# Side-chain changes at the interface of a minibinder and a thioesterase superfamily protein

## The binding surface

The binder covered an exposed β-strand edge on a thioesterase superfamily protein, together with a neighbouring helix and the loops at either end of the strand. This surface offered backbone groups for strand pairing beside a largely hydrophobic patch. All structures and outcomes described here were predictions, with no experimental measurements behind them.

Target sequence: MADPFIHPVNVTWADCDPARIAYTARLPYFALDAINGWWEAHLGGDGWFQMEIDRNVGTPFVSLAMEFRSPVTPRHTLMCDTFPTRLGEKSISFAVNGSQDGKLCFEGRFTCVFTIADQFKSQPVPPDLRAIIEPHIRAE

Starting sequence of the 66-residue minibinder: GLSATETVDGATIHVRLSRDDDDVREAIRNGEKGYRLEITATSDDDDLRPFRNFDDWLRLFEELVR

A model of the two together, with the target as the first chain:
Amino acid sequence: MADPFIHPVNVTWADCDPARIAYTARLPYFALDAINGWWEAHLGGDGWFQMEIDRNVGTPFVSLAMEFRSPVTPRHTLMCDTFPTRLGEKSISFAVNGSQDGKLCFEGRFTCVFTIADQFKSQPVPPDLRAIIEPHIRAE
Amino acid sequence: GLSATETVDGATIHVRLSRDDDDVREAIRNGEKGYRLEITATSDDDDLRPFRNFDDWLRLFEELVR
Repeated sequence: MADPFIHPVNVTWADCDPARIAYTARLPYFALDAINGWWEAHLGGDGWFQMEIDRNVGTPFVSLAMEFRSPVTPRHTLMCDTFPTRLGEKSISFAVNGSQDGKLCFEGRFTCVFTIADQFKSQPVPPDLRAIIEPHIRAE
Repeated sequence: GLSATETVDGATIHVRLSRDDDDVREAIRNGEKGYRLEITATSDDDDLRPFRNFDDWLRLFEELVR
């Protein structure tokens, strides 16, 4: 099994609403950043930018589900455990589980479809990307 | 629960918020846990262009929670 990928997020006062916790609509963006970070780490580059510009590969989202378990605050780093959970013929699913100080704050599940980016048309997972992704797949 | 939709050129984005009890809006206002967000998009065919702007999904969610 490959080592876990943890994406840290610095939560700031600017992310918070009057209830003094991170505004709920910010949480999907934190998860988005974590997935992009996963691509950065495993492709050795600029994540989605590199995929789009250098590889002509897109991964638009086709579904998202999140469970919100505890408030997110700026007091602690938000640690996002991020990993692929499934790799289909043309699709990839990610889990992003955000915790602060050992307490689970949210669980996110995201499904993307691989595209030929400038045509925005689906394609099978490119073989080189499949080889990079498969060792990291973890059921949850 | 709360829901919202937006349709763009044959594709529909569905946003749904739910909780085990009925009061999702009050739970969000109070910072309470135990609610679920679901966003899906449907299209008339294999055209994936309606899914290219994740910001539209999150904007619709943001409007829903206000």

The binder's third strand paired with the target's edge, with binder Gly34, Tyr35, Leu37 and Ile39 forming backbone hydrogen bonds along target Phe68, Met66 and Leu64. Its second helix lay against the region around target Phe120, and its third helix spanned the patch from target Ala25 to Leu64. Each variant was made from, and compared with, the best design at that point, termed the template. Mutations always refer to the binder.

## The paired strand and the helices beside it

W57Y left predicted binding essentially unchanged. In the third helix, binder Trp57 had rested against target Phe61, Val62 and Ser63, whereas tyrosine only grazed target Phe61. Contacts shifted nearby, with binder Thr40 and Pro50 gaining some and Arg49 and Phe51 losing others. The large indole ring appeared dispensable, and the starting design remained the template.

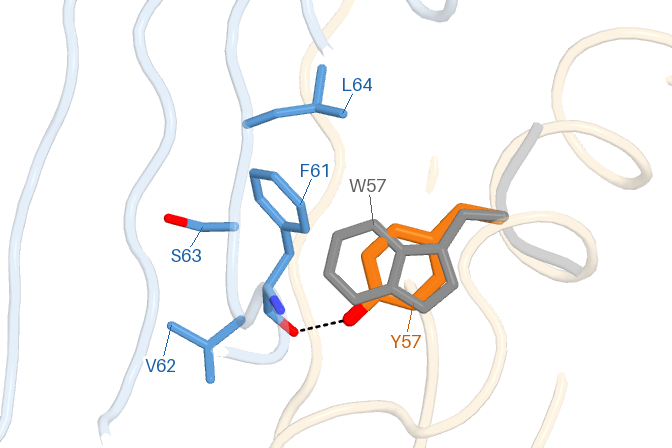
W57Y, with the old side chain in gray, the new one in orange, and target Phe61, Val62, Ser63 and Leu64 in blue. Throughout, dashed lines are the polar contacts of just the one model drawn; a bond that most other predictions lack is treated as absent in the text.

L37V/I39S/F51L/W57E ranked worse and was discarded. Binder Leu37 and Ile39 had both covered target Leu64, with Leu37 also reaching target Phe68, while the replaced aromatic residues had met target Val62. The variant could not be placed reliably, so its contacts were unknown. Reduced hydrophobic cover along the strand was a plausible cause, although no mutation was tested alone.

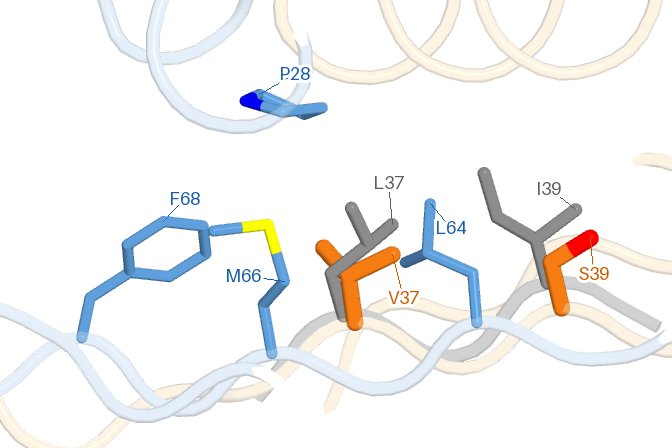
The L37V/I39S sites beside target Pro28, Leu64, Met66 and Phe68.

K33R/L37Y/I39R/F54N was predicted to bind more weakly and was also set aside. No dependable binding geometry emerged. In the template, binder Lys33 lay along target residues 68–70, and binder Leu37, Ile39 and Phe54 converged on target Leu64. Introducing a bulkier ring, a charge and an amide into that nonpolar cluster may have disrupted it.

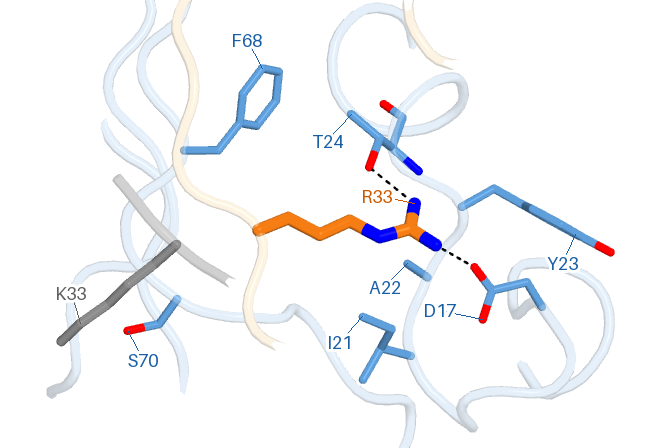
The K33R site with target residues including Asp17, Ile21, Phe68 and Ser70.

R36M/F54M/F61I/E62M ranked level with the template, which was kept. Binder Met36 still touched target Glu67 but could not form arginine's salt bridge, and binder Ile61 retained only target Ala25 as a partner. Binder Met54 preserved the contacts with target Leu32, Phe61 and Leu64, suggesting that a flexible hydrophobic chain could stand in for the ring. Binder Met62 stayed against target Ala25.

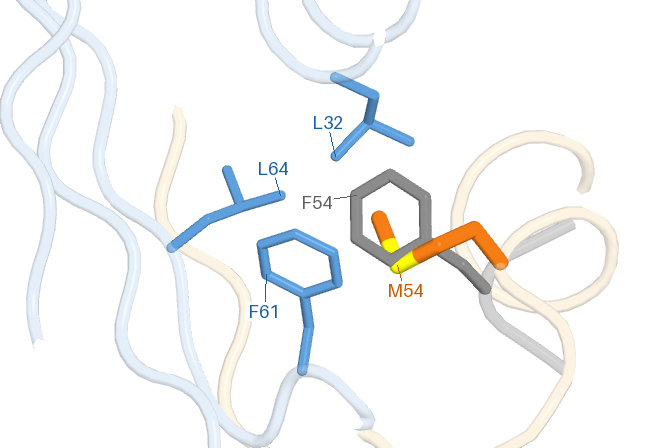
F54M among target Leu32, Phe61 and Leu64.

R36H/F51I/F61S produced neither a predicted gain nor a loss and was not retained. Binder His36 replaced the salt bridge to target Glu67 with a hydrogen bond, and binder Ile51 made a backbone hydrogen bond to target Phe61. Binder Ser61 gave up the ring's contacts with target Thr24, Ala25 and Pro28, which therefore seemed either minor or offset by the other changes.

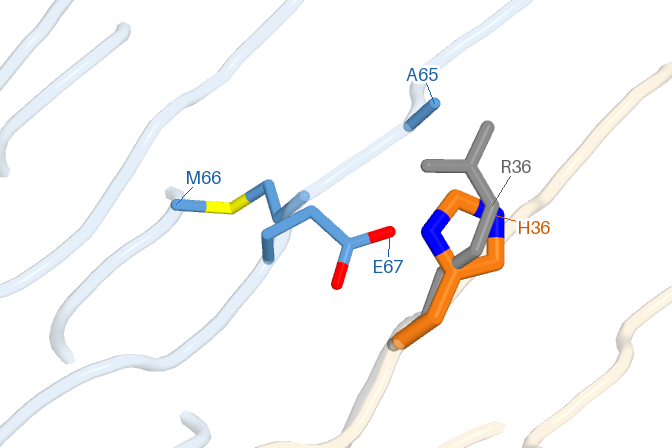
R36H opposite target Ala65, Met66 and Glu67.

## The loops at the rim

With I28L/R66Y, predicted affinity stayed about the same, and the template stood. In the binder's first helix, Leu28 skimmed target Thr24 much as isoleucine had. The binder's terminal residue, previously unengaged, reached target Tyr23 as a tyrosine. A contact made by a potentially mobile chain end may have been worth little.

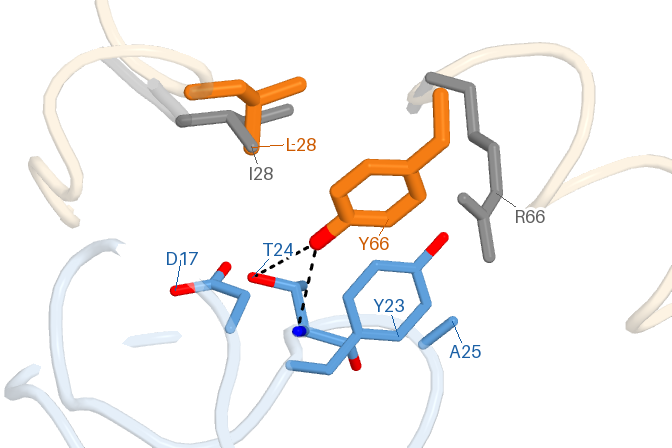
R66Y and I28L near target Asp17, Tyr23, Thr24 and Ala25.

K33M was predicted to bind more tightly and became the template. In the loop preceding the binder's third strand, lysine had contacted target Phe68, Arg69 and Ser70. Methionine kept these partners and added target Pro71, while a backbone hydrogen bond appeared farther away between binder Leu48 and target Phe120. An uncharged chain probably suited the phenylalanine and proline surfaces, and it also removed a positive charge from the vicinity of target Arg69.

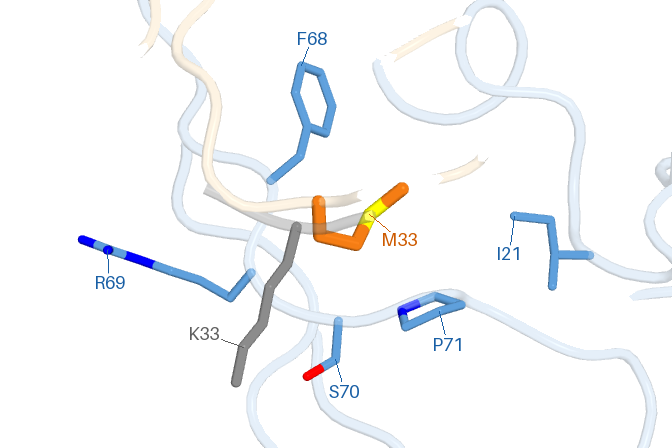
K33M beside target Ile21, Phe68, Arg69, Ser70 and Pro71.

## The strand side chains and the Tyr29 patch of the target

Y35G/R52I/D55V/E62I brought a predicted loss and was dropped. Binder Gly35 maintained the backbone bond to target Phe68 but lost the tyrosine's packing against target Thr24 and Phe68 and its hydrogen bond to Thr24. Binder Val55 lost the aspartate's hydrogen bond to target Tyr29, while the new isoleucines kept their predecessors' partners, target Phe120 and Ala25. Removal of the tyrosine was a likely contributor, particularly as glycine tends to destabilize strands, but its effect was not isolated.

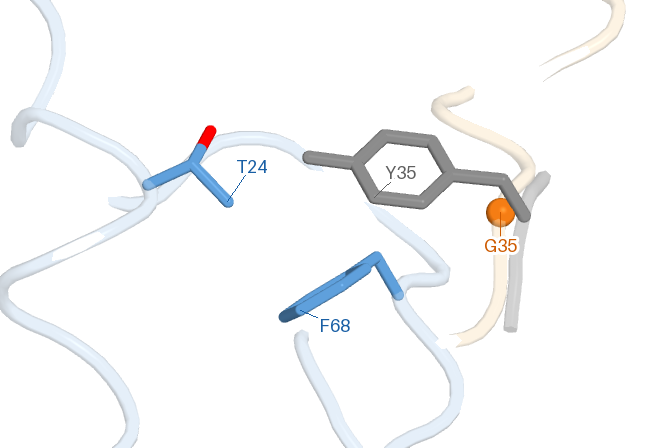
Y35G next to target Thr24 and Phe68.

L48D/F54L/D55M ranked about the same as the template and was not carried forward. Binder Leu48 had contacted target Pro60, Thr115 and Ser122 and bonded to the backbone of Phe120, whereas aspartate hydrogen-bonded to Ser122. Binder Leu54 no longer reached target Leu64, and binder Met55 exchanged the hydrogen bond with target Tyr29 for packing. That bond thus seemed replaceable, which pointed further toward binder Tyr35 as a source of the preceding loss.

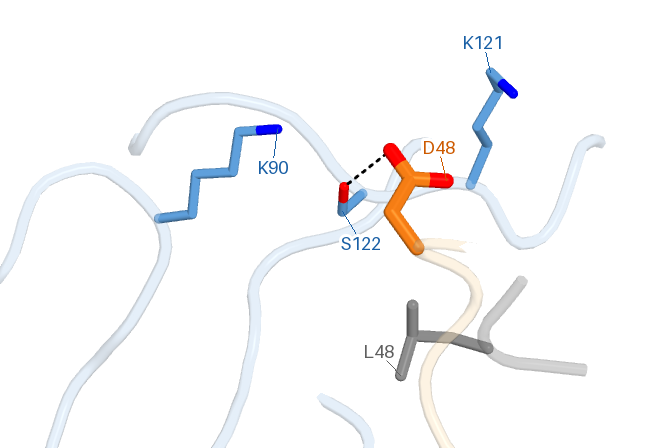
L48D near target Lys90, Lys121 and Ser122, with the old binder superimposed on the new pose.

E38F made no appreciable difference to predicted binding, so the template was unchanged. On the paired strand, binder Glu38 had only brushed target Leu64 and Ala65. Phenylalanine settled against Ala65, although binder Leu48 lost contact with target Pro60. The small alanine probably offered a ring little surface to bury.

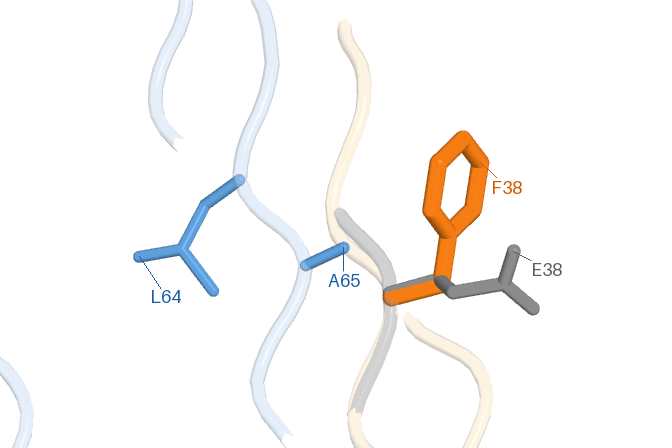
E38F across from target Leu64 and Ala65.

E38Q was likewise neutral in the ranking and was not adopted. Glutamine remained at the fringe of target Leu64 and Ala65, and the salt bridge between binder Arg36 and target Glu67 disappeared. Neither that bridge nor the charge at binder position 38 appeared important.

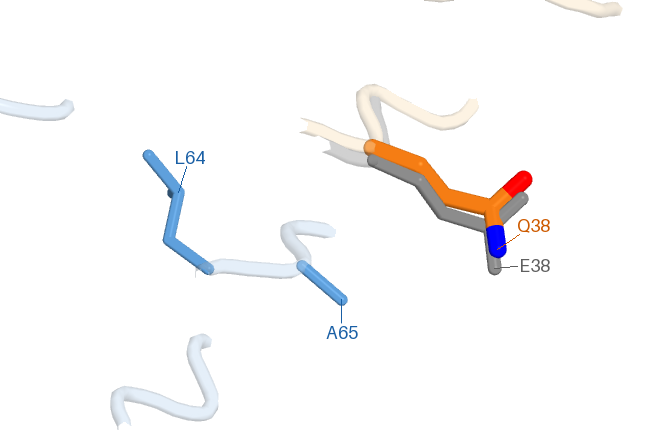
E38Q alongside target Leu64 and Ala65.

## The helical face and the ends of the paired strand

G34D/F61L was predicted to boost binding, and both mutations entered the template. Binder Asp34 kept glycine's backbone bond to target Phe68. Binder Leu61 touched only target Ala25, where phenylalanine had also reached Thr24 and Pro28. The contacts did not explain the gain, and neither mutation could be credited separately.

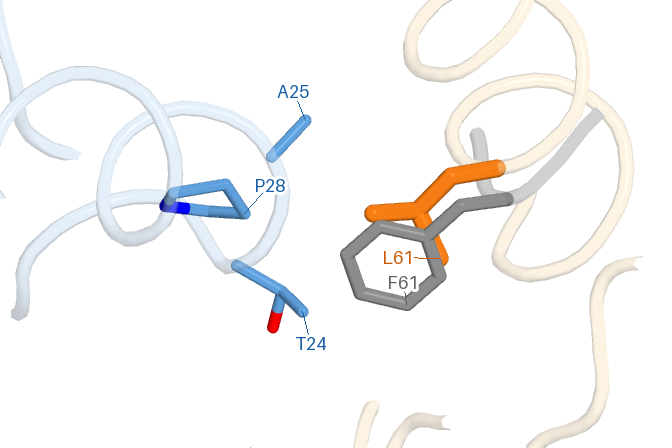
Binder mutation F61L facing target Thr24, Ala25 and Pro28.

Predicted affinity was higher for S3T/D45E/F51A, which became the template in turn. Binder positions 3 and 45 made no persistent target contact before or after. In the second helix, binder Phe51 had lain only loosely against target Pro60 and Phe61, whereas alanine packed against Pro60. The smaller residue may have let the helix sit closer, though the accompanying mutations could have acted indirectly.

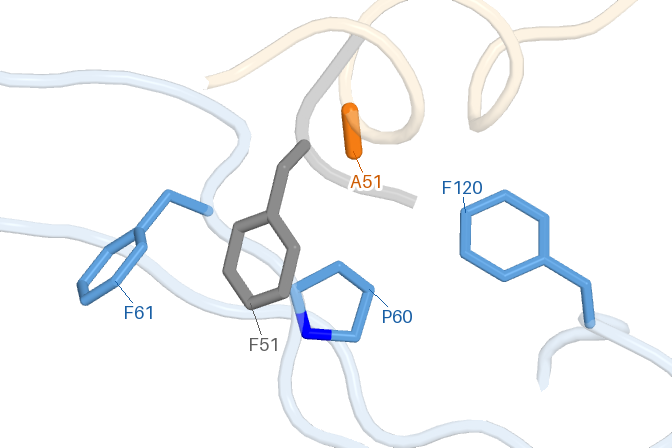
F51A near target Pro60, Phe61 and Phe120, with the old binder superimposed on the new pose.

S18T/N30R/L58I left the ranking much as it was and was not kept. Binder Thr18 made no lasting contact, and binder Arg30 only approached target Ala19. Binder Ile58 extended leucine's contact with target Tyr29 to Ala25 and Pro28, and binder Phe54 also reached Tyr29. Broader contact with the target helix was therefore not enough for a predicted gain in this combination.

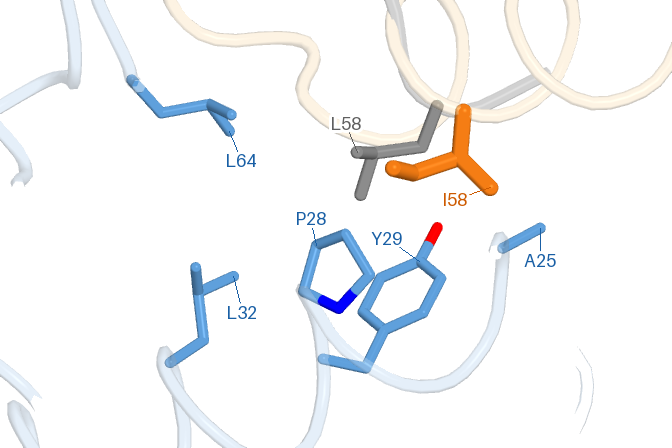
L58I with target Ala25, Pro28, Tyr29, Leu32 and Leu64.

M33Q/Y35R/I39Q/A51Y ranked far worse and was rejected. The variant had no reliably modelled position on the target. It placed polar or charged side chains where the template had covered target Pro71, Phe68 and Leu64, and returned a large ring to the site beside target Pro60. Simultaneous loss of packing along much of the strand could account for the size of the drop, although the individual contributions were unresolved.

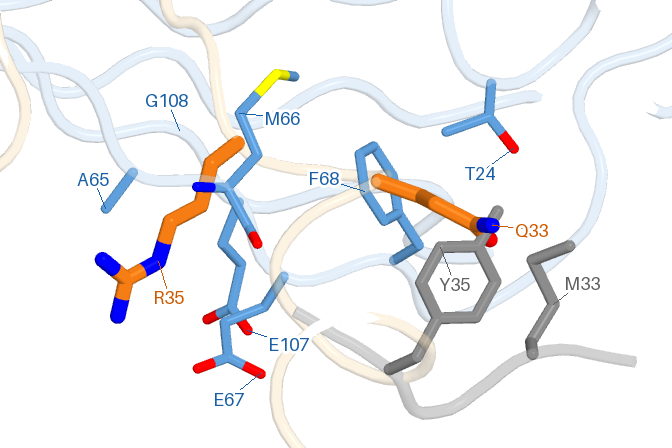
M33Q/Y35R near target Thr24, Glu67 and Phe68, with the variant superimposed on the template's pose.

W57K/L58I/L60V/V65I gave a predicted gain and was adopted. Binder Trp57 had been lying against target Val62 and Ser63; lysine instead ran along target Phe61 and hydrogen-bonded to its backbone, a role suited to a long aliphatic chain with a polar tip. Binder Ile58 added target Pro28 to its contact with Tyr29, and binder Phe54 again reached Tyr29. Binder Ile65 engaged target Tyr23, where valine had only skirted Thr24 and Ala25, and binder position 60 stayed out of contact. Because L58I had also appeared in a neutral variant, the gain may have depended on the other mutations or on the combination.

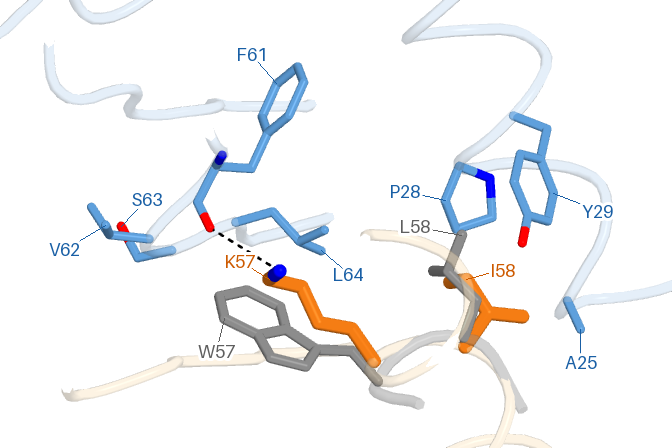
L58I and W57K with target residues including Pro28, Tyr29, Phe61, Val62 and Ser63.

## The complete interface

The best design carried S3T/K33M/G34D/D45E/F51A/W57K/L58I/L60V/F61L/V65I. It ranked far better than the starting design, and its interface was predicted with confidence. In this model, backbone hydrogen bonds also joined binder Ala41 to target Val62 and binder Glu45 to target Ser122.

Final sequence: GLTATETVDGATIHVRLSRDDDDVREAIRNGEMDYRLEITATSDEDDLRPARNFDDKIRVLEELIR

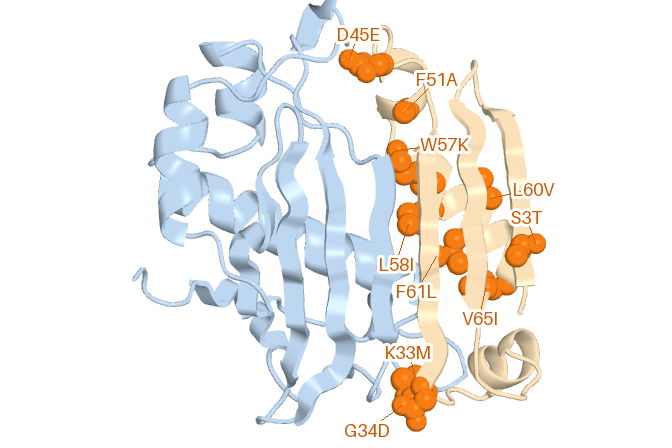
The final complex, with the target in pale blue, the binder in pale orange and side chains that differ from the start as orange spheres.

The predictions favored a binder that paired a strand with target residues 62–68 and covered the adjoining surface with hydrophobic side chains. On the binder, this meant tyrosine at position 35 against target Thr24 and Phe68, and leucine and isoleucine at 37 and 39 over target Leu64. Methionine at binder position 33, reaching target Pro71, was the only mutation to give a predicted gain on its own.

In the binder's helices, the predictions favored a hydrophobic residue at 54, where methionine and leucine were tolerated in place of phenylalanine, and an aliphatic residue at 58 against target Tyr29. Binder Ala51, Lys57, Leu61 and Ile65 each belonged to a favorable combination, while positions 36, 38, 48 and 55 accepted quite different chemistry. Adding aromatic rings at the periphery brought no predicted benefit. The changes to avoid, each seen only alongside other mutations, were removing binder Tyr35 and placing polar or charged residues in the cluster formed by binder positions 37, 39 and 54.